The target is an NLP/P60 family protein from Mycobacteriaceae, or possibly one domain of it: MTAASHRLIKASPDGEPAAASRYHTRARFLTADVAPERGMQIRTILVARSITADFPQIHEMGGVRPDPLPWHPLGLAVDVMIPNPGSDEGIALGNAIVAYVMQNANRFGIQDAIWRGVYYTPNGAQASRLGHYDHVHVTTTGGGYPNGSEVYLR

The starting design is a 92-residue minibinder: DDDADIDRIMRILIRQLRRRMRRRGEPSPARERRYVRVFRRVLRRDPRLRRALAAIARRYPDDDDLWELPALRFVRQYEIYLRTGRIAPYGQ

This is the structural model for those sequences.
Amino acid sequence: MTAASHRLIKASPDGEPAAASRYHTRARFLTADVAPERGMQIRTILVARSITADFPQIHEMGGVRPDPLPWHPLGLAVDVMIPNPGSDEGIALGNAIVAYVMQNANRFGIQDAIWRGVYYTPNGAQASRLGHYDHVHVTTTGGGYPNGSEVYLR
Amino acid sequence: DDDADIDRIMRILIRQLRRRMRRRGEPSPARERRYVRVFRRVLRRDPRLRRALAAIARRYPDDDDLWELPALRFVRQYEIYLRTGRIAPYGQ
């Protein structure tokens, strides 16, 4: 016995937009995700999106905020909040993020980073009294504020 | 005015630079002069940074912990200048 319906079923091309851009974004294009990007300069946005794309463990970032120092207020800095930052896993994650930004320092325009009392530049690291035991602080050379036409690529 | 702001910031940066040189056992008036020339050029070329740091210098002139990071960043700019011949102002 055939359960076929005699209903005329016209093709319904009512397709939703494809979600294929997720693979494309992961591979090449970077879109906004975790970081609060309002007021950030373009190189700061680039590094924030790049960290989110390569480190899915990161679920919170700090951006522009009031600060006695000018770098967060001017959109030059991002705070990468490390889950369980005192654990072996958290320490390893923070170390990996620092290594990542320094390996890509020319592409990102990295000024420096701070993690667990160490001041890092692309040319080396030195001990400091700057703390930063729960997040990786990354500062960029900025590059100006976005006008909405920018494309961010891996 | 801009020169007064630069001078205010420079007094603090020079104090921090001298502390750094003492900790590393290498005071050098000639090296200090080279740093100072680059630091002043950074401040002249970046009015947003200059204004922000001038405000901090008026409010917190003696807070050495606060000024440690800015001083490190200015030394970083000097190191970039030695390597490249260029000063990379923030926001460019």

The site has a hydrophobic stretch at target residues Pro68, Leu69, Pro70 and Trp71, extended by Ile114, Tyr119 and Leu130. The target also offers polar side chains, including Gln111, Asp112, Gln126 and Arg129. The binder meets this surface mainly with helices 3 and 4 and its C-terminal loop. All structures and outcomes here reflect how a prediction model sees the interface, and none comes from an experiment.

## Round 1: position 73

What happens when binder arginine 73, in helix 4, is mutated to proline?

The variant scores far below the starting design, which remains the reference. Arg73 lies against target Trp71, forms a salt bridge with Asp112 and hydrogen-bonds to His137 and Thr139. With proline, the binder cannot be placed reliably. Proline lacks a backbone NH, so it probably disturbs the helix as well as removing a large side chain.

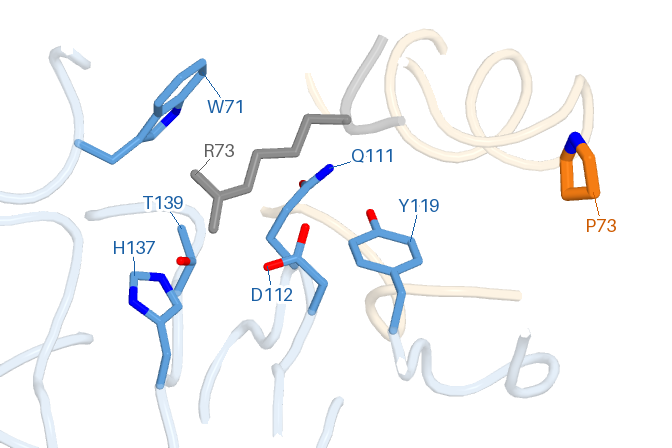
Arginine 73 (gray) to proline (orange), overlaid on the earlier pose, with target residues including Trp71 and Asp112 in blue. Only one of the repeated predictions is pictured each time, with dashes for its possible hydrogen bonds; the text counts only contacts that most of the models share.

## Round 2: position 56

How does isoleucine 56 to leucine, in helix 3, fare?

It is a far better predicted binder and becomes the reference. Ile56 rests on target Pro68 and Leu69, whereas Leu56 only grazes them, so the local contacts do not explain the gain. Elsewhere, binder Leu49 reaches target Leu74 and binder Arg76 hydrogen-bonds to the backbone of target Ile110, while binder Glu68 leaves target Leu130. Leucine suits helices better than beta-branched isoleucine and may let the binder settle differently.

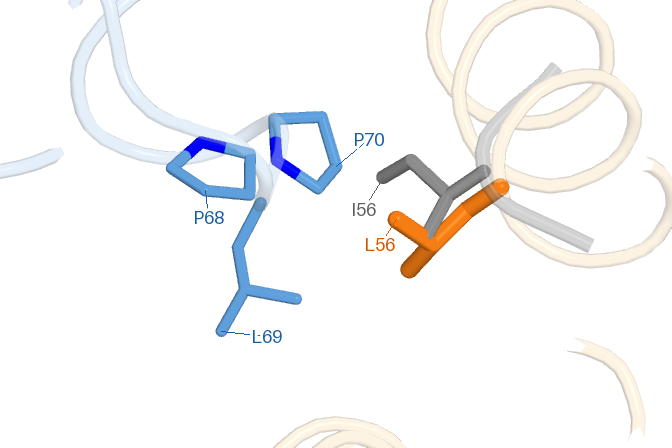
Isoleucine 56 to leucine, beside target Pro68, Leu69 and Pro70.

## Round 3: position 90

What does tyrosine 90 to phenylalanine do in the C-terminal loop?

It comes out far behind in the prediction and is dropped. Tyr90 hydrogen-bonds to target Trp71 and Gln111 and nestles against both, along with Leu76 and Thr141. Phe90 keeps only the packing with Trp71, and binder helix 3 loses some contacts too. The missing hydroxyl probably helps seat the ring on this partly polar surface.

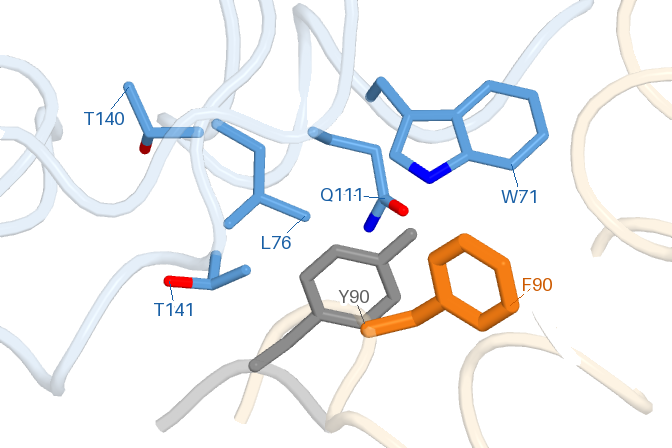
Tyrosine 90 to phenylalanine, with target Trp71, Leu76, Gln111 and Thr141.

## Round 4: position 91

And glycine 91 to arginine, next along the loop?

This is a far poorer predicted binder, so glycine stays. Gly91 sits lightly against target Gln41, Gly143 and Gly144, while the arginine variant finds no dependable position on the target. The loop may need glycine's small size or backbone freedom.

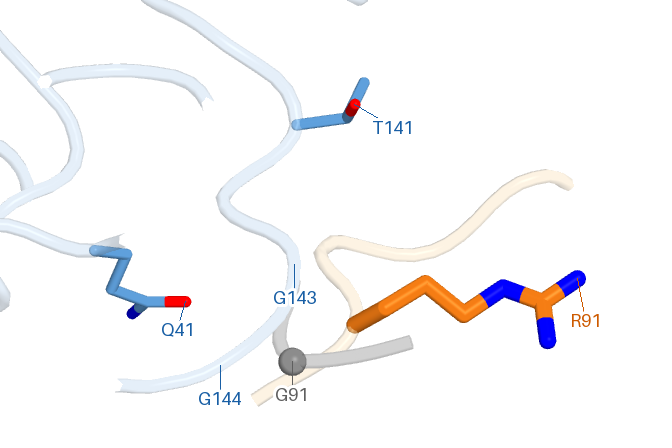
Glycine 91 to arginine, near target Gln41, Thr141, Gly143 and Gly144.

## Round 5: position 73

What follows from mutating arginine 73 to tyrosine?

The variant scores above the reference and replaces it. Tyr73 keeps contact with target Trp71 and Gln111 but gives up the salt bridge to Asp112 and the hydrogen bonds to His137 and Thr139. Binder Leu56 and Leu66 gain packing on target Leu69 and Pro68 respectively, though binder Arg48 and Leu49 lose some of theirs. An aromatic ring may suit the target's tryptophan better than a charge that must shed water, and unlike proline it should leave the helix intact.

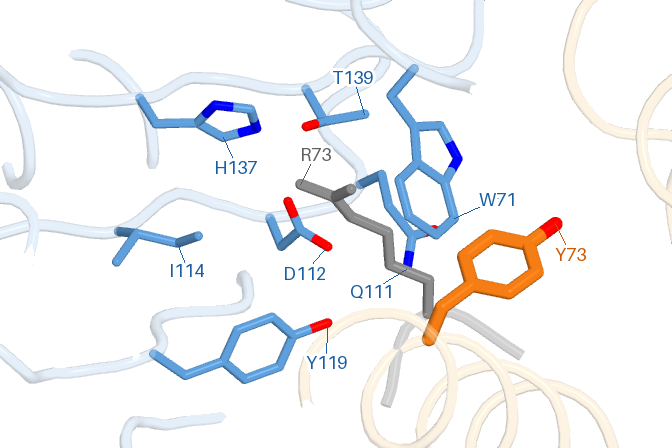
Arginine 73 to tyrosine, among target Trp71, Gln111, Asp112, His137 and Thr139.

## Round 6: positions 24 and 77

How do arginine 24 to asparagine, in helix 1, and glutamine 77 to tyrosine, in helix 4, do together?

The pair comes out far behind in the prediction, and neither is kept. Asn24 loses arginine's faint contact with target Gln126. Tyr77 merely brushes target Gln111, to which glutamine makes a hydrogen bond. That lost bond is a plausible cause, but neither mutation is tested alone.

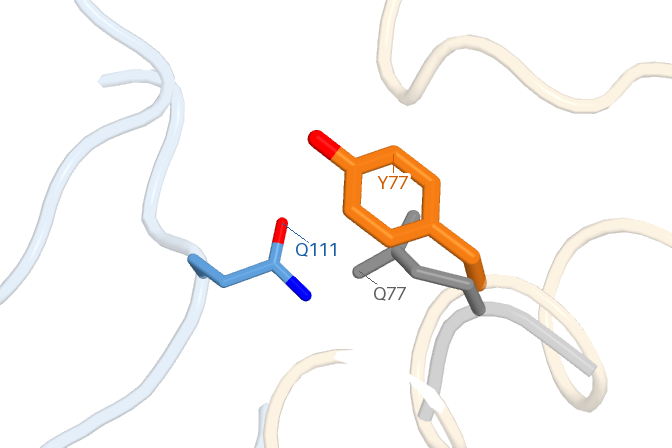
Glutamine 77 to tyrosine, beside target Gln111.

## Round 7: position 89

What about proline 89 to tryptophan, in the C-terminal loop?

It scores about level with the reference and is not carried forward. Pro89 has no consistent target contact, and Trp89 only skims target Thr141, although binder Arg76 gains packing on target Gln111 and Pro122. The large ring seems to find little surface to cover.

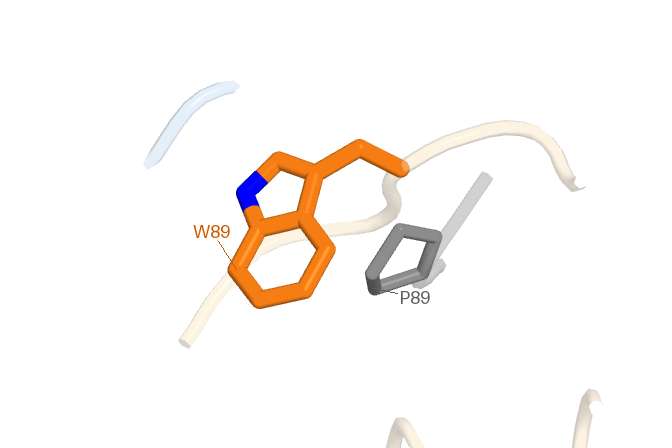
Proline 89 to tryptophan, with no target residue near enough to draw.

## Round 8: position 65

How does the prediction respond to aspartate 65 to methionine, in helix 4?

The result is a poorer predicted binder, and the reference stands. Asp65 forms a salt bridge with target Arg129. Methionine still lies against that arginine but cannot pair with its charge, which probably accounts for the decline. Binder Leu66 also loses its hold on target Pro68.

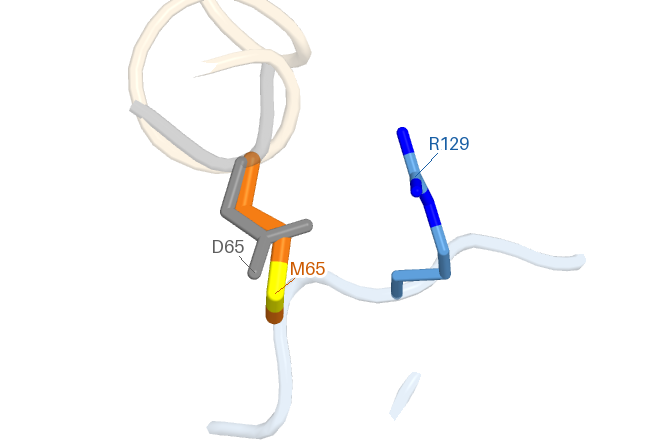
Aspartate 65 to methionine, next to target Arg129.

## Round 9: position 91

With Tyr73 now in the binder, what does glycine 91 to arginine do?

It again scores far below the reference and is discarded. Here Gly91 lightly contacts target Gln41, Leu76 and Thr141, and Arg91 retains only the touch on Gln41. New packing of binder Tyr60 on target Pro68 and binder Leu72 on target Leu130 does not compensate. The repeat supports the idea that this spot calls for a small, flexible residue.

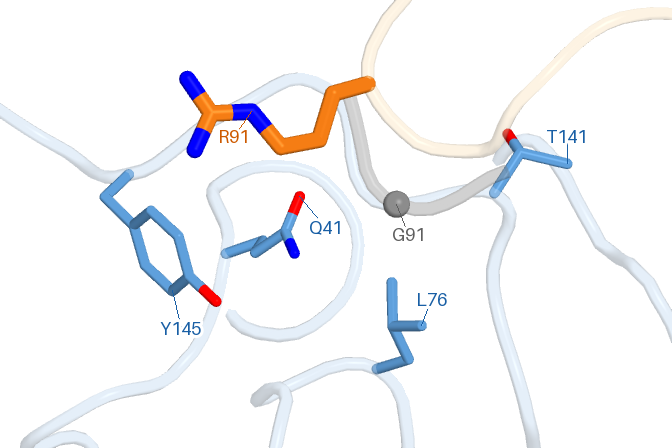
Glycine 91 to arginine, with target Gln41, Leu76, Thr141 and Tyr145.

## Round 10: positions 70 and 83

What comes of pairing proline 70 to alanine with arginine 83 to glutamine, both in helix 4?

Together they make a far poorer predicted binder, so both are dropped. Binder Pro70 fits against target Leu69 and Trp71, while alanine scarcely reaches that leucine. Gln83 loses arginine's marginal contact with target Asn123, and binder Leu53 comes away from target Pro70. Losing the proline ring from the hydrophobic patch may matter most, though the two effects cannot be separated.

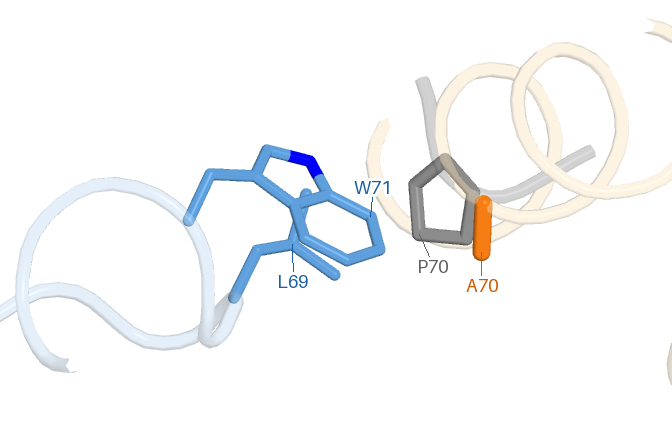
Binder proline 70 to alanine, beside target Leu69 and Trp71.

## Round 11: position 24

Where does arginine 24 to lysine, in helix 1, leave the design?

The prediction is essentially unchanged, and arginine stays. Arg24 just reaches target Gln126, and Lys24 makes no lasting contact. That interaction appears dispensable, at least when the positive charge is kept.

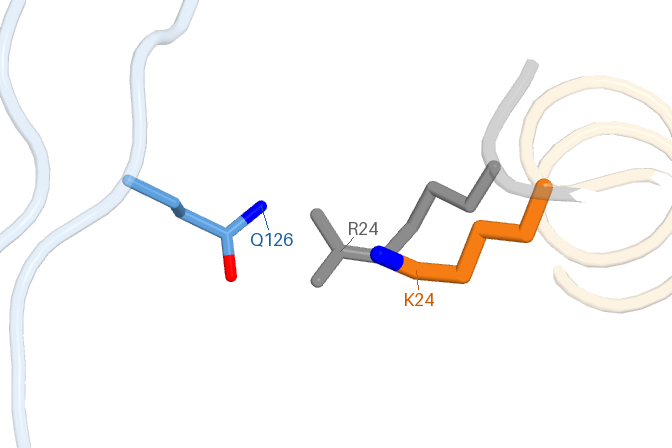
Arginine 24 to lysine, near target Gln126.

## Round 12: positions 27 and 73

What is the effect of proline 27 to glycine, in a loop, with tyrosine 73 to phenylalanine?

This variant comes out ahead in the prediction, and both mutations enter the reference. Neither residue at position 27 holds a contact with the target. Phe73 lies against target Trp71 and Gln111 as tyrosine does, and binder Arg76 gains packing on target Pro122. The ring seems sufficient without its hydroxyl, but the gain could also come from the more flexible loop.

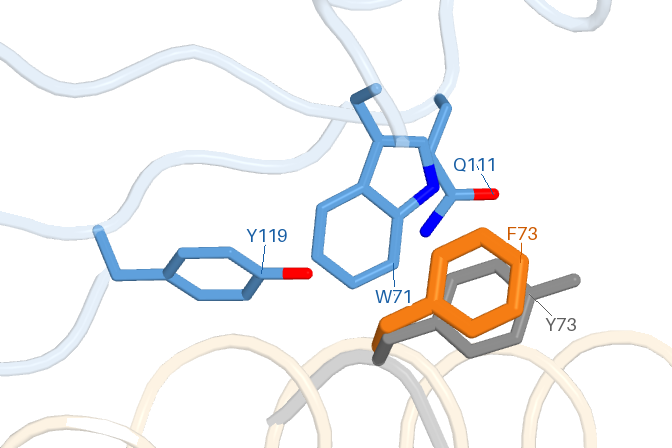
Tyrosine 73 to phenylalanine, with target Trp71, Gln111 and Tyr119.

## Round 13: positions 52 and 70

How does the binder take alanine 52 to leucine, in helix 3, with proline 70 to aspartate?

It scores far below the reference, which is retained. Binder Ala52 normally sits on target Pro70, and binder Pro70 on target Leu69 and Trp71, but the variant yields no trustworthy arrangement. Leucine may crowd a close fit, and aspartate would bring a charge to a hydrophobic surface. Either or both could be responsible.

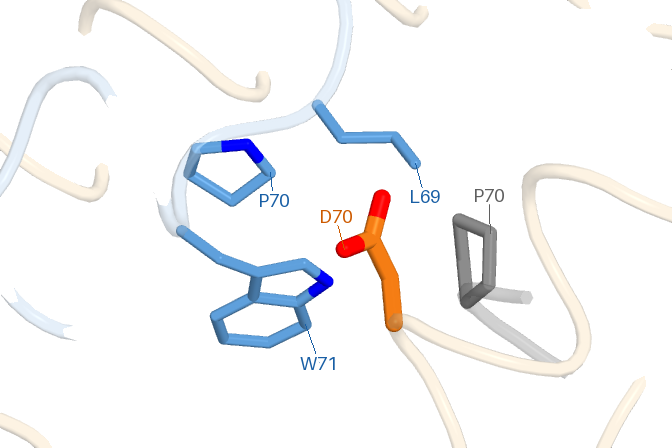
Binder proline 70 to aspartate, with target Leu69, Pro70 and Trp71.

## Round 14: positions 56 and 73

What if leucine 56 to methionine accompanies phenylalanine 73 to arginine?

The combination comes out behind in the prediction and is set aside. Met56 keeps leucine's contact with target Leu69 but loses Pro68. Arg73 still meets target Trp71 and Gln111 and restores the bonds to Asp112, His137 and Thr139, while binder Leu69 loses target Trp71. The result agrees with the preference for a ring in round 5, although methionine may contribute.

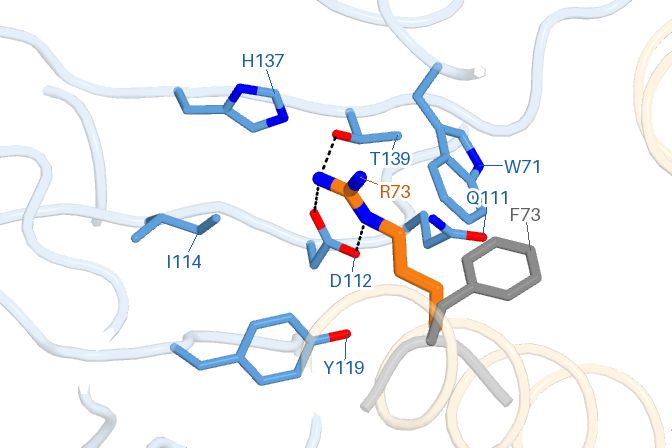
Phenylalanine 73 to arginine, among target Trp71, Gln111, Asp112, His137 and Thr139.

## Round 15: position 72

What does leucine 72 to histidine do in helix 4?

It gives a far poorer predicted binder, and leucine stays. Both side chains lie against target Tyr119, but with histidine the binder shifts on the target. Binder Arg20 loses its hydrogen bond to target Gln126, and binder Glu68 its salt bridge and packing with target Arg129. A flat, polar ring may fit this spot less well and displace the other contacts.

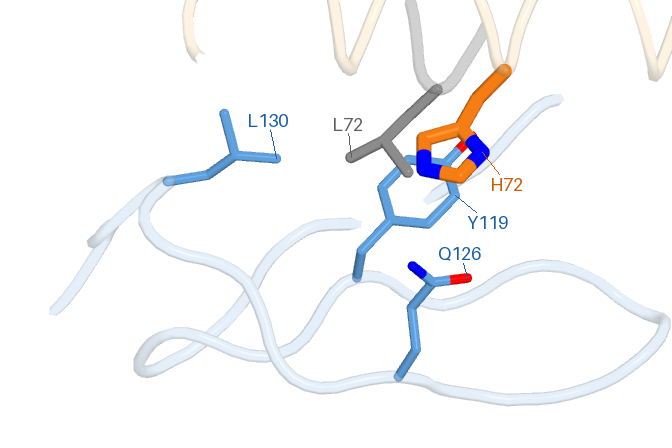
Leucine 72 to histidine, with target Tyr119, Gln126 and Leu130.

## What the predictions favor

The best design is the reference from round 12, a far better predicted binder than the start, with a confidently modelled interface. It carries proline 27 to glycine, isoleucine 56 to leucine and arginine 73 to phenylalanine: DDDADIDRIMRILIRQLRRRMRRRGEGSPARERRYVRVFRRVLRRDPRLRRALAALARRYPDDDDLWELPALFFVRQYEIYLRTGRIAPYGQ

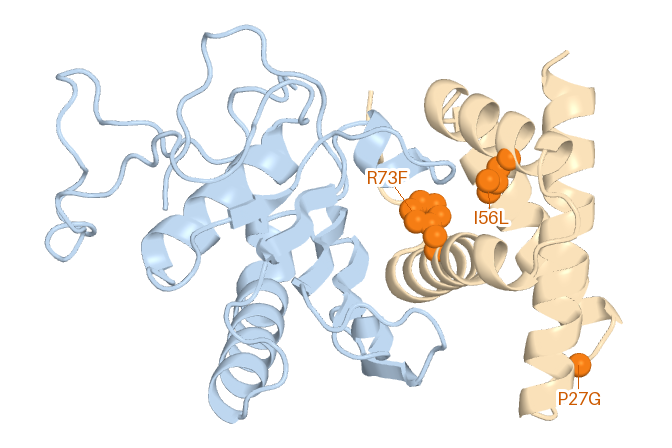
The final complex, with the target pale blue, the binder pale orange and side chains that differ from the start as orange spheres.

The predictions favor a hydrophobic center. Binder position 73 does best with an aromatic ring against target Trp71 and Gln111, even though arginine offers a salt bridge and hydrogen bonds. Leucine is preferred at binder position 56, by target Pro68 and Leu69, and at 72, by target Tyr119. Binder Ala52 and Pro70 look worth keeping, though they are changed only in paired mutations. Binder Leu49, Leu53 and Leu69 add further packing but are untested.

Around that center, the predictions favor binder Asp65 opposite target Arg129, and tyrosine at 90 followed by glycine at 91 near target Thr141. A hydrogen-bonding glutamine at binder position 77, facing target Gln111, probably helps too. Binder positions 24 and 89 tolerate the single mutations tried.

The changes to avoid in the binder are proline at 73, histidine at 72, a bulky arginine at 91, and removal of the Asp65 charge or the Tyr90 hydroxyl. Less certainly, the predictions also disfavor added bulk at 52 and a charge at 70.